# Reshaping a minibinder against a CdiI immunity protein

The surface this binder covers is mostly helical, with exposed aromatic side chains set among many acidic ones. It belongs to a CdiI immunity protein domain-containing protein, and the binder is a helical minibinder of 90 residues. Every structure and outcome here is computed, and none comes from a measurement.

Target sequence: MSIYSNIDKYIDYFSNTNREFCIIVSGYPEYEDELYNFIDEVYKSDLLKKDYRPYLESLEDSEELFNIIGTEEIIEYIDMADFETVKALLTYYVRWHRFDDEAWEWVAETGIFFKLLNRIKEIVG

Starting binder: GEEEEVYRYYRAVARYYHARRRELPPDSPEIKALERLSVKMPYAFVGFDPESVRRRPRIRARFREAYAEAAPYLPPYGEYNALRFLALLE

Substitutions always refer to the binder. Each variant is built on and compared with the baseline, meaning the best design so far.

## Around the target's Phe99 and its acidic neighbours

The first variant is p.Phe48Arg, at a binder loop residue that rests against target Phe99. Predicted affinity decreases sharply, and no reliable binding pose emerges. Putting a charge where two aromatic rings met is the likely problem.

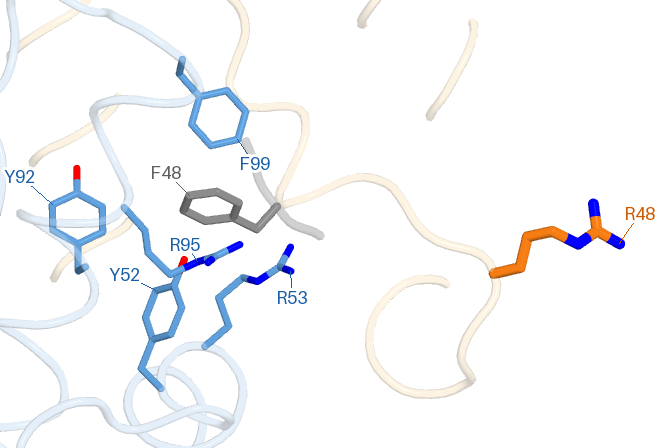
Here p.Phe48Arg is overlaid on the baseline pose, with the old side chain gray, the new one orange, and target residues including Arg53, Arg95 and Phe99 blue. Here and below, any dashes link polar atoms that lie close in one sampled model; the text follows the consensus of the predictions, so the two can differ.

Next come p.Arg21Gln, p.Arg22Glu and p.Tyr43Glu. In helix 1, binder Arg21 forms salt bridges with target Glu102 and Glu105, while binder Arg22 pairs with Glu102 and touches target Ile24. Binder Tyr43, in helix 2, has no consistent partner. The calculation strongly disfavors the set and cannot place it with confidence. Losing positive charge beside glutamates plausibly hurts, though the three effects cannot be separated.

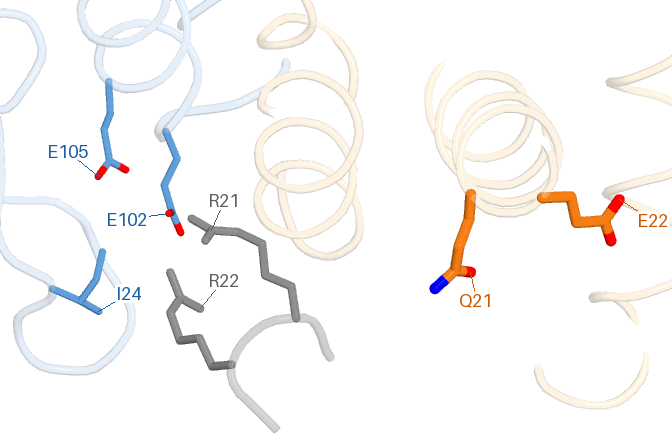
The substitutions p.Arg22Glu and p.Arg21Gln are overlaid on the baseline pose near target Ile24, Glu102 and Glu105.

Another variant combines p.Arg11Ile, p.Arg55His and p.Arg56Tyr. Binder Arg11, in helix 1, lies against target Phe99. Binder Arg55, in helix 3, makes no lasting contact, and the adjacent loop arginine grazes target Glu57, Ser62 and Glu63. Predicted affinity decreases greatly, leaving the pose uncertain. Removing three arginines may weaken attraction to this acidic target.

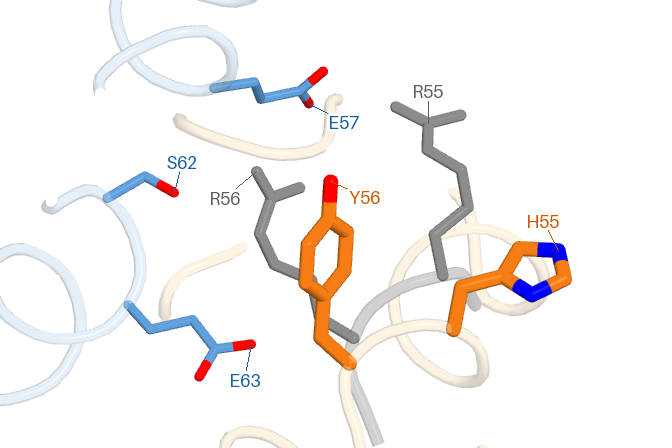
The substitutions p.Arg56Tyr and p.Arg55His appear with target Glu57, Ser62 and Glu63.

With p.Tyr7Phe, p.Arg11Lys and p.Phe45Met, the changes fall on two helix 1 residues touching target Phe99 and a helix 2 residue touching target Leu56. Predicted affinity is essentially unchanged, so the baseline stays. Binder Phe7 only brushes target Arg98, the lysine keeps the Phe99 contact, and the methionine reaches target Leu56, Phe66 and Tyr92. These conservative changes may each be harmless, or may offset one another.

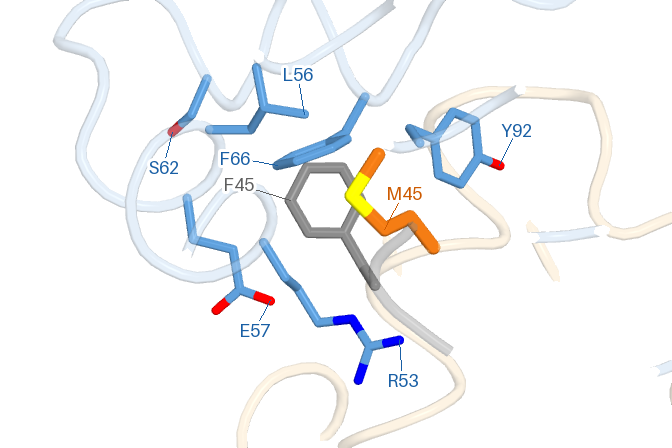
The p.Phe45Met site is shown with target residues including Leu56, Phe66 and Tyr92.

In helix 2, p.Pro42Arg replaces a proline that sits against target Phe66. The calculation disfavors it. The binder shifts, bringing the arginine onto target Trp96 and adding contacts with target Asp100 and Trp106, while binder Arg62 loses its hydrogen bond to target Asn67. A long, charged side chain may fit poorly among these rings, despite the added contacts.

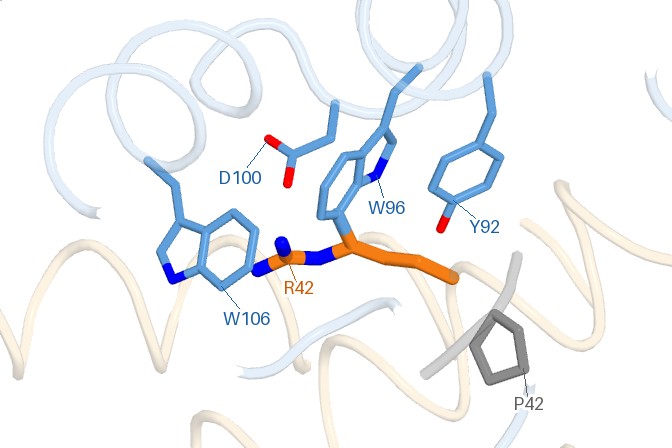
The p.Pro42Arg site appears with target Tyr92, Trp96, Asp100 and Trp106, the old binder overlaid on the new pose.

The substitution p.His18Ser shortens a helix 1 residue that hydrogen-bonds to target Asp100 and lies against both it and Glu102. Predicted affinity decreases, with no dependable pose. Serine can hydrogen-bond too, but probably lacks the reach and bulk of histidine.

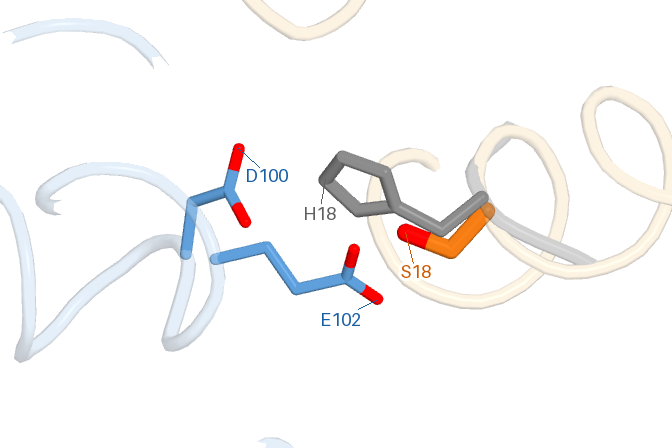
The substitution p.His18Ser is overlaid on the baseline pose beside target Asp100 and Glu102.

Back in the loop, p.Phe48Tyr adds a hydroxyl to the ring touching target Phe99. This variant is disfavored by the calculation, and its placement is uncertain. Together with the arginine result, that suggests the position prefers a nonpolar side chain.

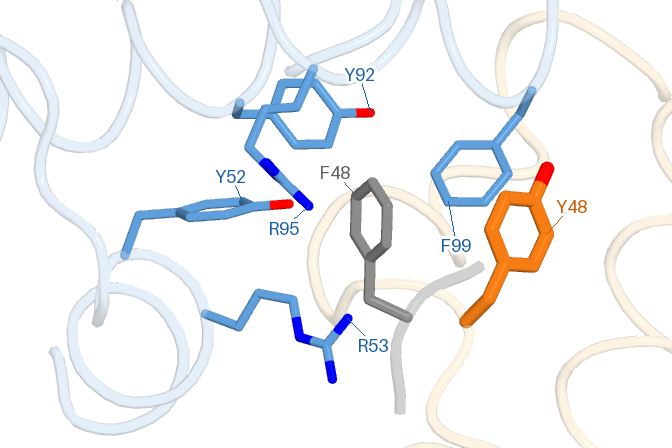
The p.Phe48Tyr site is shown with target Tyr52, Arg53, Tyr92, Arg95 and Phe99.

## From the target's Glu57 across to Asp100

In helix 3, p.Ser52Ala removes a hydroxyl that hydrogen-bonds to target Glu57. Predicted affinity decreases, and the complex is no longer modelled confidently. Alanine cannot make that side-chain bond, which is the simplest explanation.

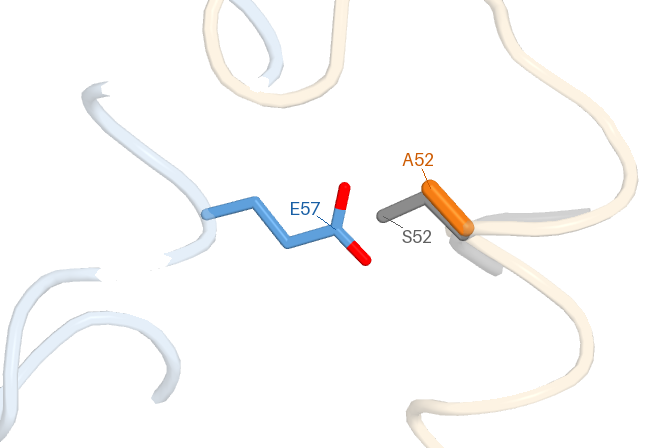
The substitution p.Ser52Ala is overlaid on the baseline pose next to target Glu57.

The helix 1 substitutions p.Arg11Ile, p.Ala14Leu and p.Arg21Glu alter, respectively, contacts with target Phe99, Asp100, and the Glu102 and Glu105 pair. A large decrease in predicted affinity follows, without a trustworthy pose. Glutamate facing glutamates should repel, and leucine may crowd the aspartate, but no single cause is isolated.

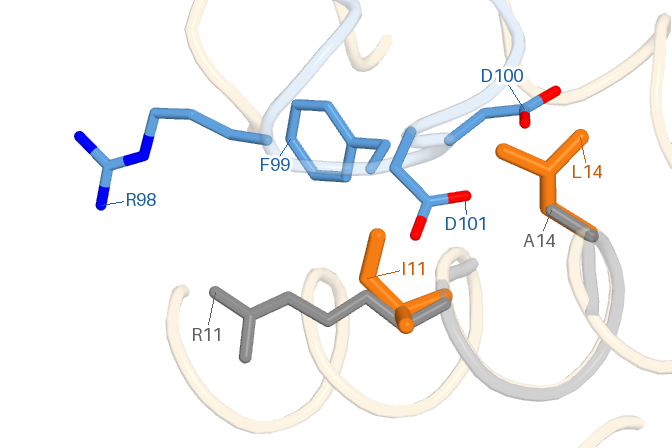
The substitutions p.Arg11Ile and p.Ala14Leu are overlaid on the baseline pose near target Arg98, Phe99, Asp100 and Asp101.

Early in helix 1, p.Tyr7Gln swaps a ring lying against target Phe99 for a slimmer amide. Predicted affinity increases, and this becomes the baseline. The glutamine still touches Phe99. Elsewhere, binder Arg62 gains contact with target Phe66, and binder Val39 loses contact with target Trp106. These differences do not clearly explain the gain.

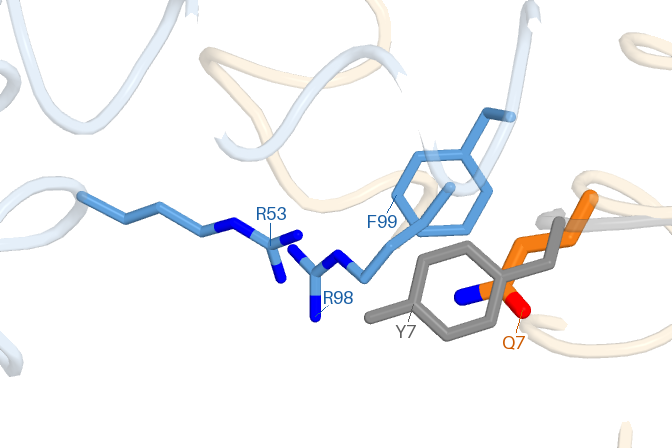
The p.Tyr7Gln site appears with target Arg53, Arg98 and Phe99.

On that background come p.Pro42Ala, p.Phe45Val and p.Phe48Leu. The proline touches target Phe66 and Ile69; binder Phe45 covers those two plus target Leu56, Glu57 and Leu65; binder Phe48 meets target Phe99. The calculation strongly favors the combination, and all three are carried forward.

The binder settles into a different pose. Its Ala42 meets target Trp96, its Val45 takes over target Phe99, and its Leu48 lies on target Leu56 and Glu57. The valine and leucine both hydrogen-bond through their backbones to target Arg53. In helix 1, binder Tyr10 gains a hydrogen bond to target Asp100 and binder Arg11 gains one to the Phe99 backbone, although binder Ala14, Arg15 and Arg21 lose some contacts. Smaller nonpolar side chains and relief from proline's backbone constraint may let helix 2 seat better, but the credit belongs to the group.

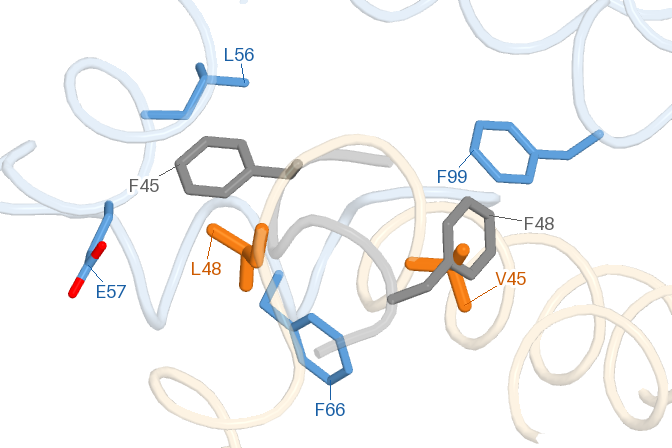
The substitutions p.Phe45Val and p.Phe48Leu appear with target Leu56, Glu57, Phe66 and Phe99, the old binder overlaid on the new pose.

## The binder's C terminus and helix 2

At the C terminus, p.Glu90Arg reverses the charge of a residue with no stable target contact. Predicted affinity decreases. The arginine finds no partner either, so the contacts offer no explanation.

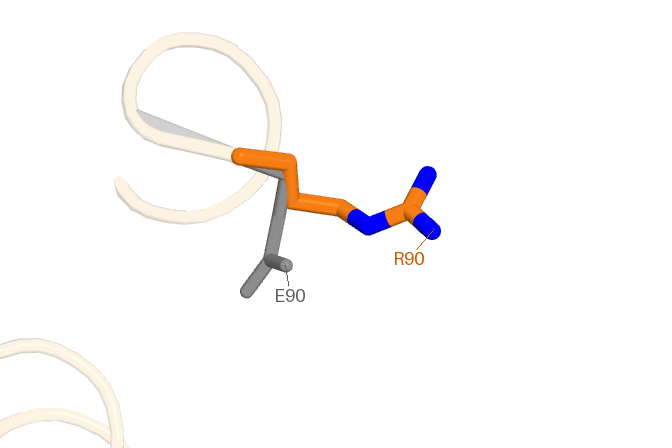
The p.Glu90Arg site is shown with no target residue close enough to draw.

In helix 2, p.Glu35Leu replaces a glutamate that now lies against target Trp106 and hydrogen-bonds to it. The variant is heavily disfavored by the calculation. Leucine hardly reaches the tryptophan, binder Tyr17 loses its own hold on that ring, and binder Arg11 loses its bond to the target Phe99 backbone. Binder Arg21 does regain a salt bridge with target Glu102. The carboxylate probably anchors this region by accepting a hydrogen bond from the indole NH, which leucine cannot do.

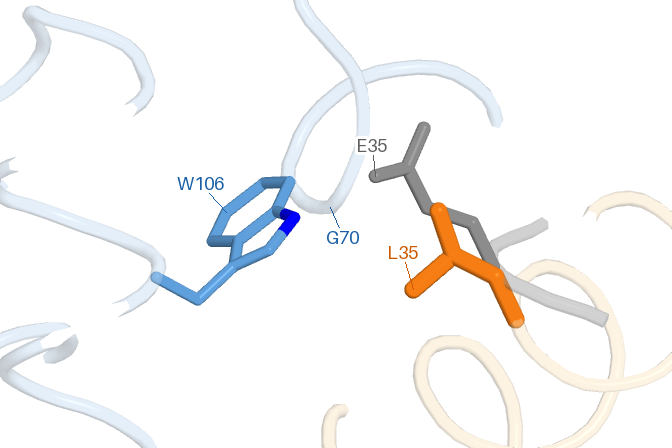
The p.Glu35Leu site appears with target Gly70 and Trp106.

The next variant carries p.Glu3Gly, p.Tyr43Ser and p.Gly47Leu. Binder Glu3, in helix 1, forms a salt bridge with target Arg53. The tyrosine now nestles among target Leu56, Leu65, Phe66, Ile69 and Tyr92, while the glycine skims target Tyr52, Arg53, Leu56 and Tyr92. Predicted affinity holds about level, and the baseline is kept. The salt bridge disappears and serine makes only faint contact, but the new leucine presses against target Arg53, Leu56, Phe66 and Tyr92. It may replace some of the packing that tyrosine supplied.

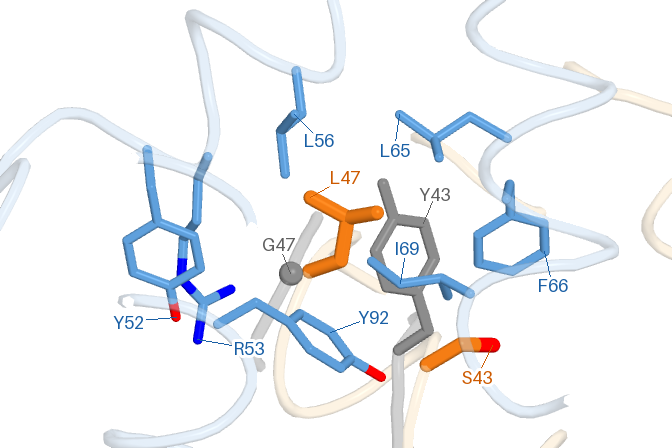
The substitutions p.Gly47Leu and p.Tyr43Ser are shown with target residues including Leu56, Phe66, Ile69 and Tyr92.

The set p.Ala42Ile, p.Val46Ile and p.Gly47Phe enlarges three helix 2 residues. The alanine touches target Trp96, and the glycine has the light contacts just described. The valine sits among target Tyr92, Arg95, Trp96 and Phe99, with its backbone bonded to target Tyr52 and Arg53. Predicted affinity decreases steeply. All three new side chains find contacts, but binder position 46 loses those backbone bonds, and binder Arg11 lets go of target Arg98 and Phe99. The combined bulk may wedge the surfaces apart.

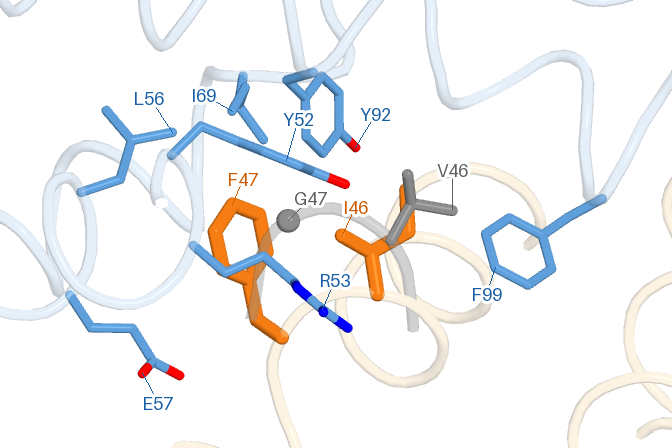
The substitutions p.Val46Ile and p.Gly47Phe appear with target residues including Tyr52, Arg53, Tyr92 and Phe99.

With p.Val39Leu, one carbon is added to a helix 2 residue touching target Ile69, Gly70, Trp96 and Trp106. The calculation disfavors the change. Leucine keeps all but Ile69, while nearby binder Glu35 and Arg36 lose packing against target Trp106 and Thr71, respectively. Salt bridges are both gained and lost elsewhere. Valine's compact shape seems to suit this spot better.

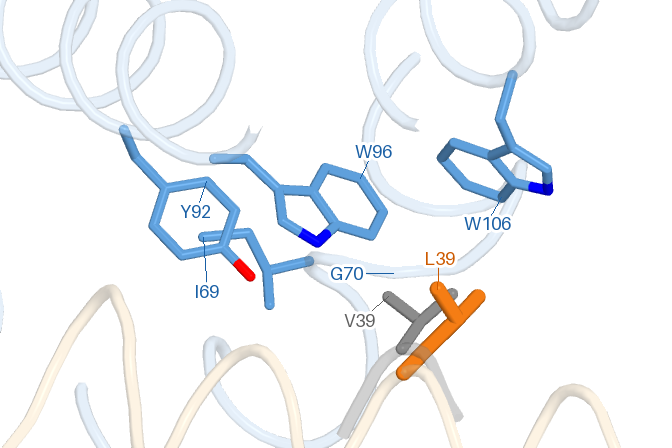
The p.Val39Leu site is shown with target Ile69, Gly70, Tyr92, Trp96 and Trp106.

## The target's Phe66 and the polar rim

The substitutions p.Lys40Arg in helix 2 and p.Arg62Glu and p.Phe63Asp in helix 4 change three residues touching target Phe66. The lysine also hydrogen-bonds to the backbone of target Asn67 and Ile69, and binder Arg62 bonds to Asn67. Predicted affinity decreases markedly, and no convincing pose remains. Two new carboxylates beside a nonpolar ring on an acidic target are plausible culprits, though the lysine replacement could contribute.

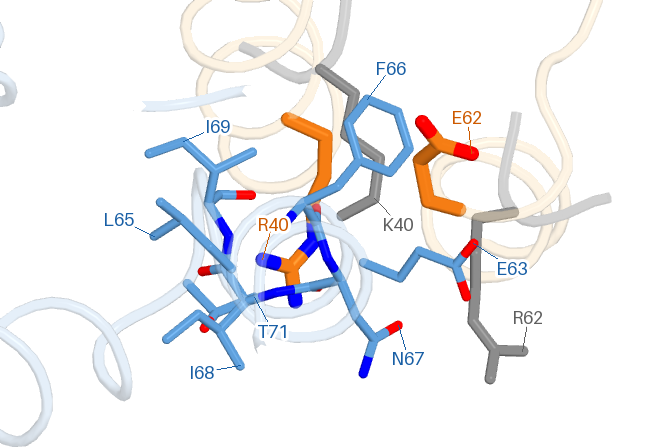
The substitutions p.Lys40Arg and p.Arg62Glu are overlaid on the baseline pose near target residues including Glu63, Phe66, Asn67 and Ile69.

Another combination is p.Tyr17Ile, p.Arg22Ser and p.Asp49Leu. In helix 1, the tyrosine hydrogen-bonds to target Trp106, and the arginine touches target Ile24 while pairing with Glu102 and Glu105. The loop aspartate sits near the similarly charged target Glu57. The calculation strongly disfavors this variant and leaves its pose unresolved. Any relief from repulsion is apparently outweighed, perhaps by losing the helix 1 contacts.

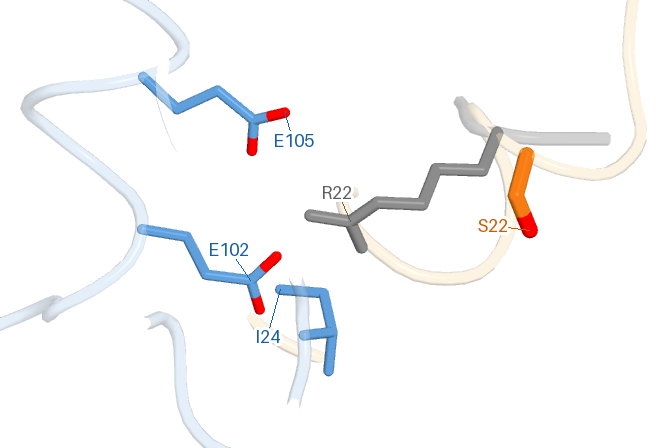
The substitution p.Arg22Ser is overlaid on the baseline pose with target Ile24, Glu102 and Glu105.

The loop substitution p.Arg56Lys changes a residue that hydrogen-bonds to target Ser62 and the backbone of target Glu57. Predicted affinity stays about the same, and the baseline stands. Lysine makes both bonds, suggesting that either long, positive donor serves.

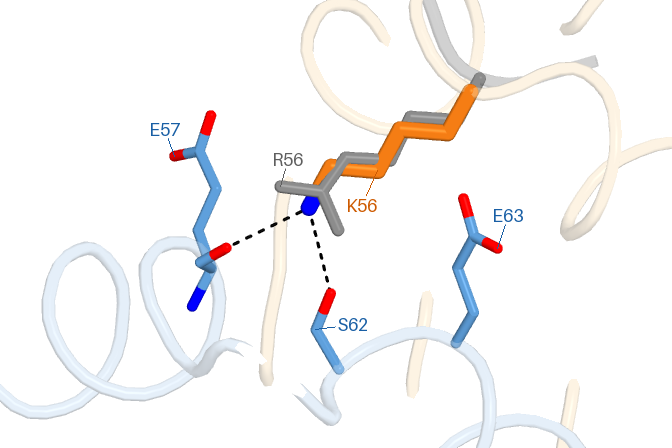
The p.Arg56Lys site appears with target Glu57, Ser62 and Glu63.

## The whole interface

The best design carries p.Tyr7Gln, p.Pro42Ala, p.Phe45Val and p.Phe48Leu, and its predicted affinity is far higher than the starting binder's.

Final binder: GEEEEVQRYYRAVARYYHARRRELPPDSPEIKALERLSVKMAYAVVGLDPESVRRRPRIRARFREAYAEAAPYLPPYGEYNALRFLALLE

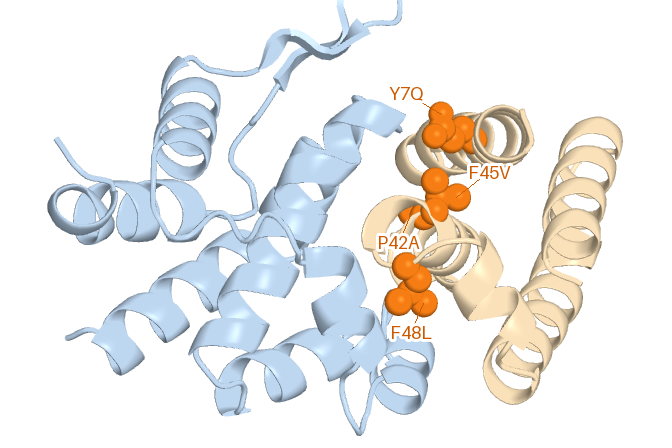
The final complex has the target in pale blue and the binder in pale orange, with side chains that differ from the start as orange spheres.

The predictions favor compact nonpolar side chains at binder positions 39, 42, 45 and 46, facing the target patch around Trp96 and Phe99, with leucine at binder position 48 and glutamine at 7. Binder Tyr43 covers the neighbouring Leu56 and Phe66 patch of the target, although leucine at binder position 47 may partly stand in for it.

Around that core, single substitutions support keeping the hydrogen-bonding side chains of binder His18, Glu35 and Ser52. Grouped substitutions point, less directly, to positive charge at binder positions 11, 21, 22 and 62 and aromatic rings at 17 and 63. Binder position 56 accepts arginine or lysine.

The predictions disfavor enlarging binder position 39, or 42, 46 and 47 together, and placing arginine at 42 or arginine or tyrosine at 48. They also argue against adding acids opposite the target's glutamates, and against trading a hydrogen-bonding side chain for a greasy one just because its partner is aromatic.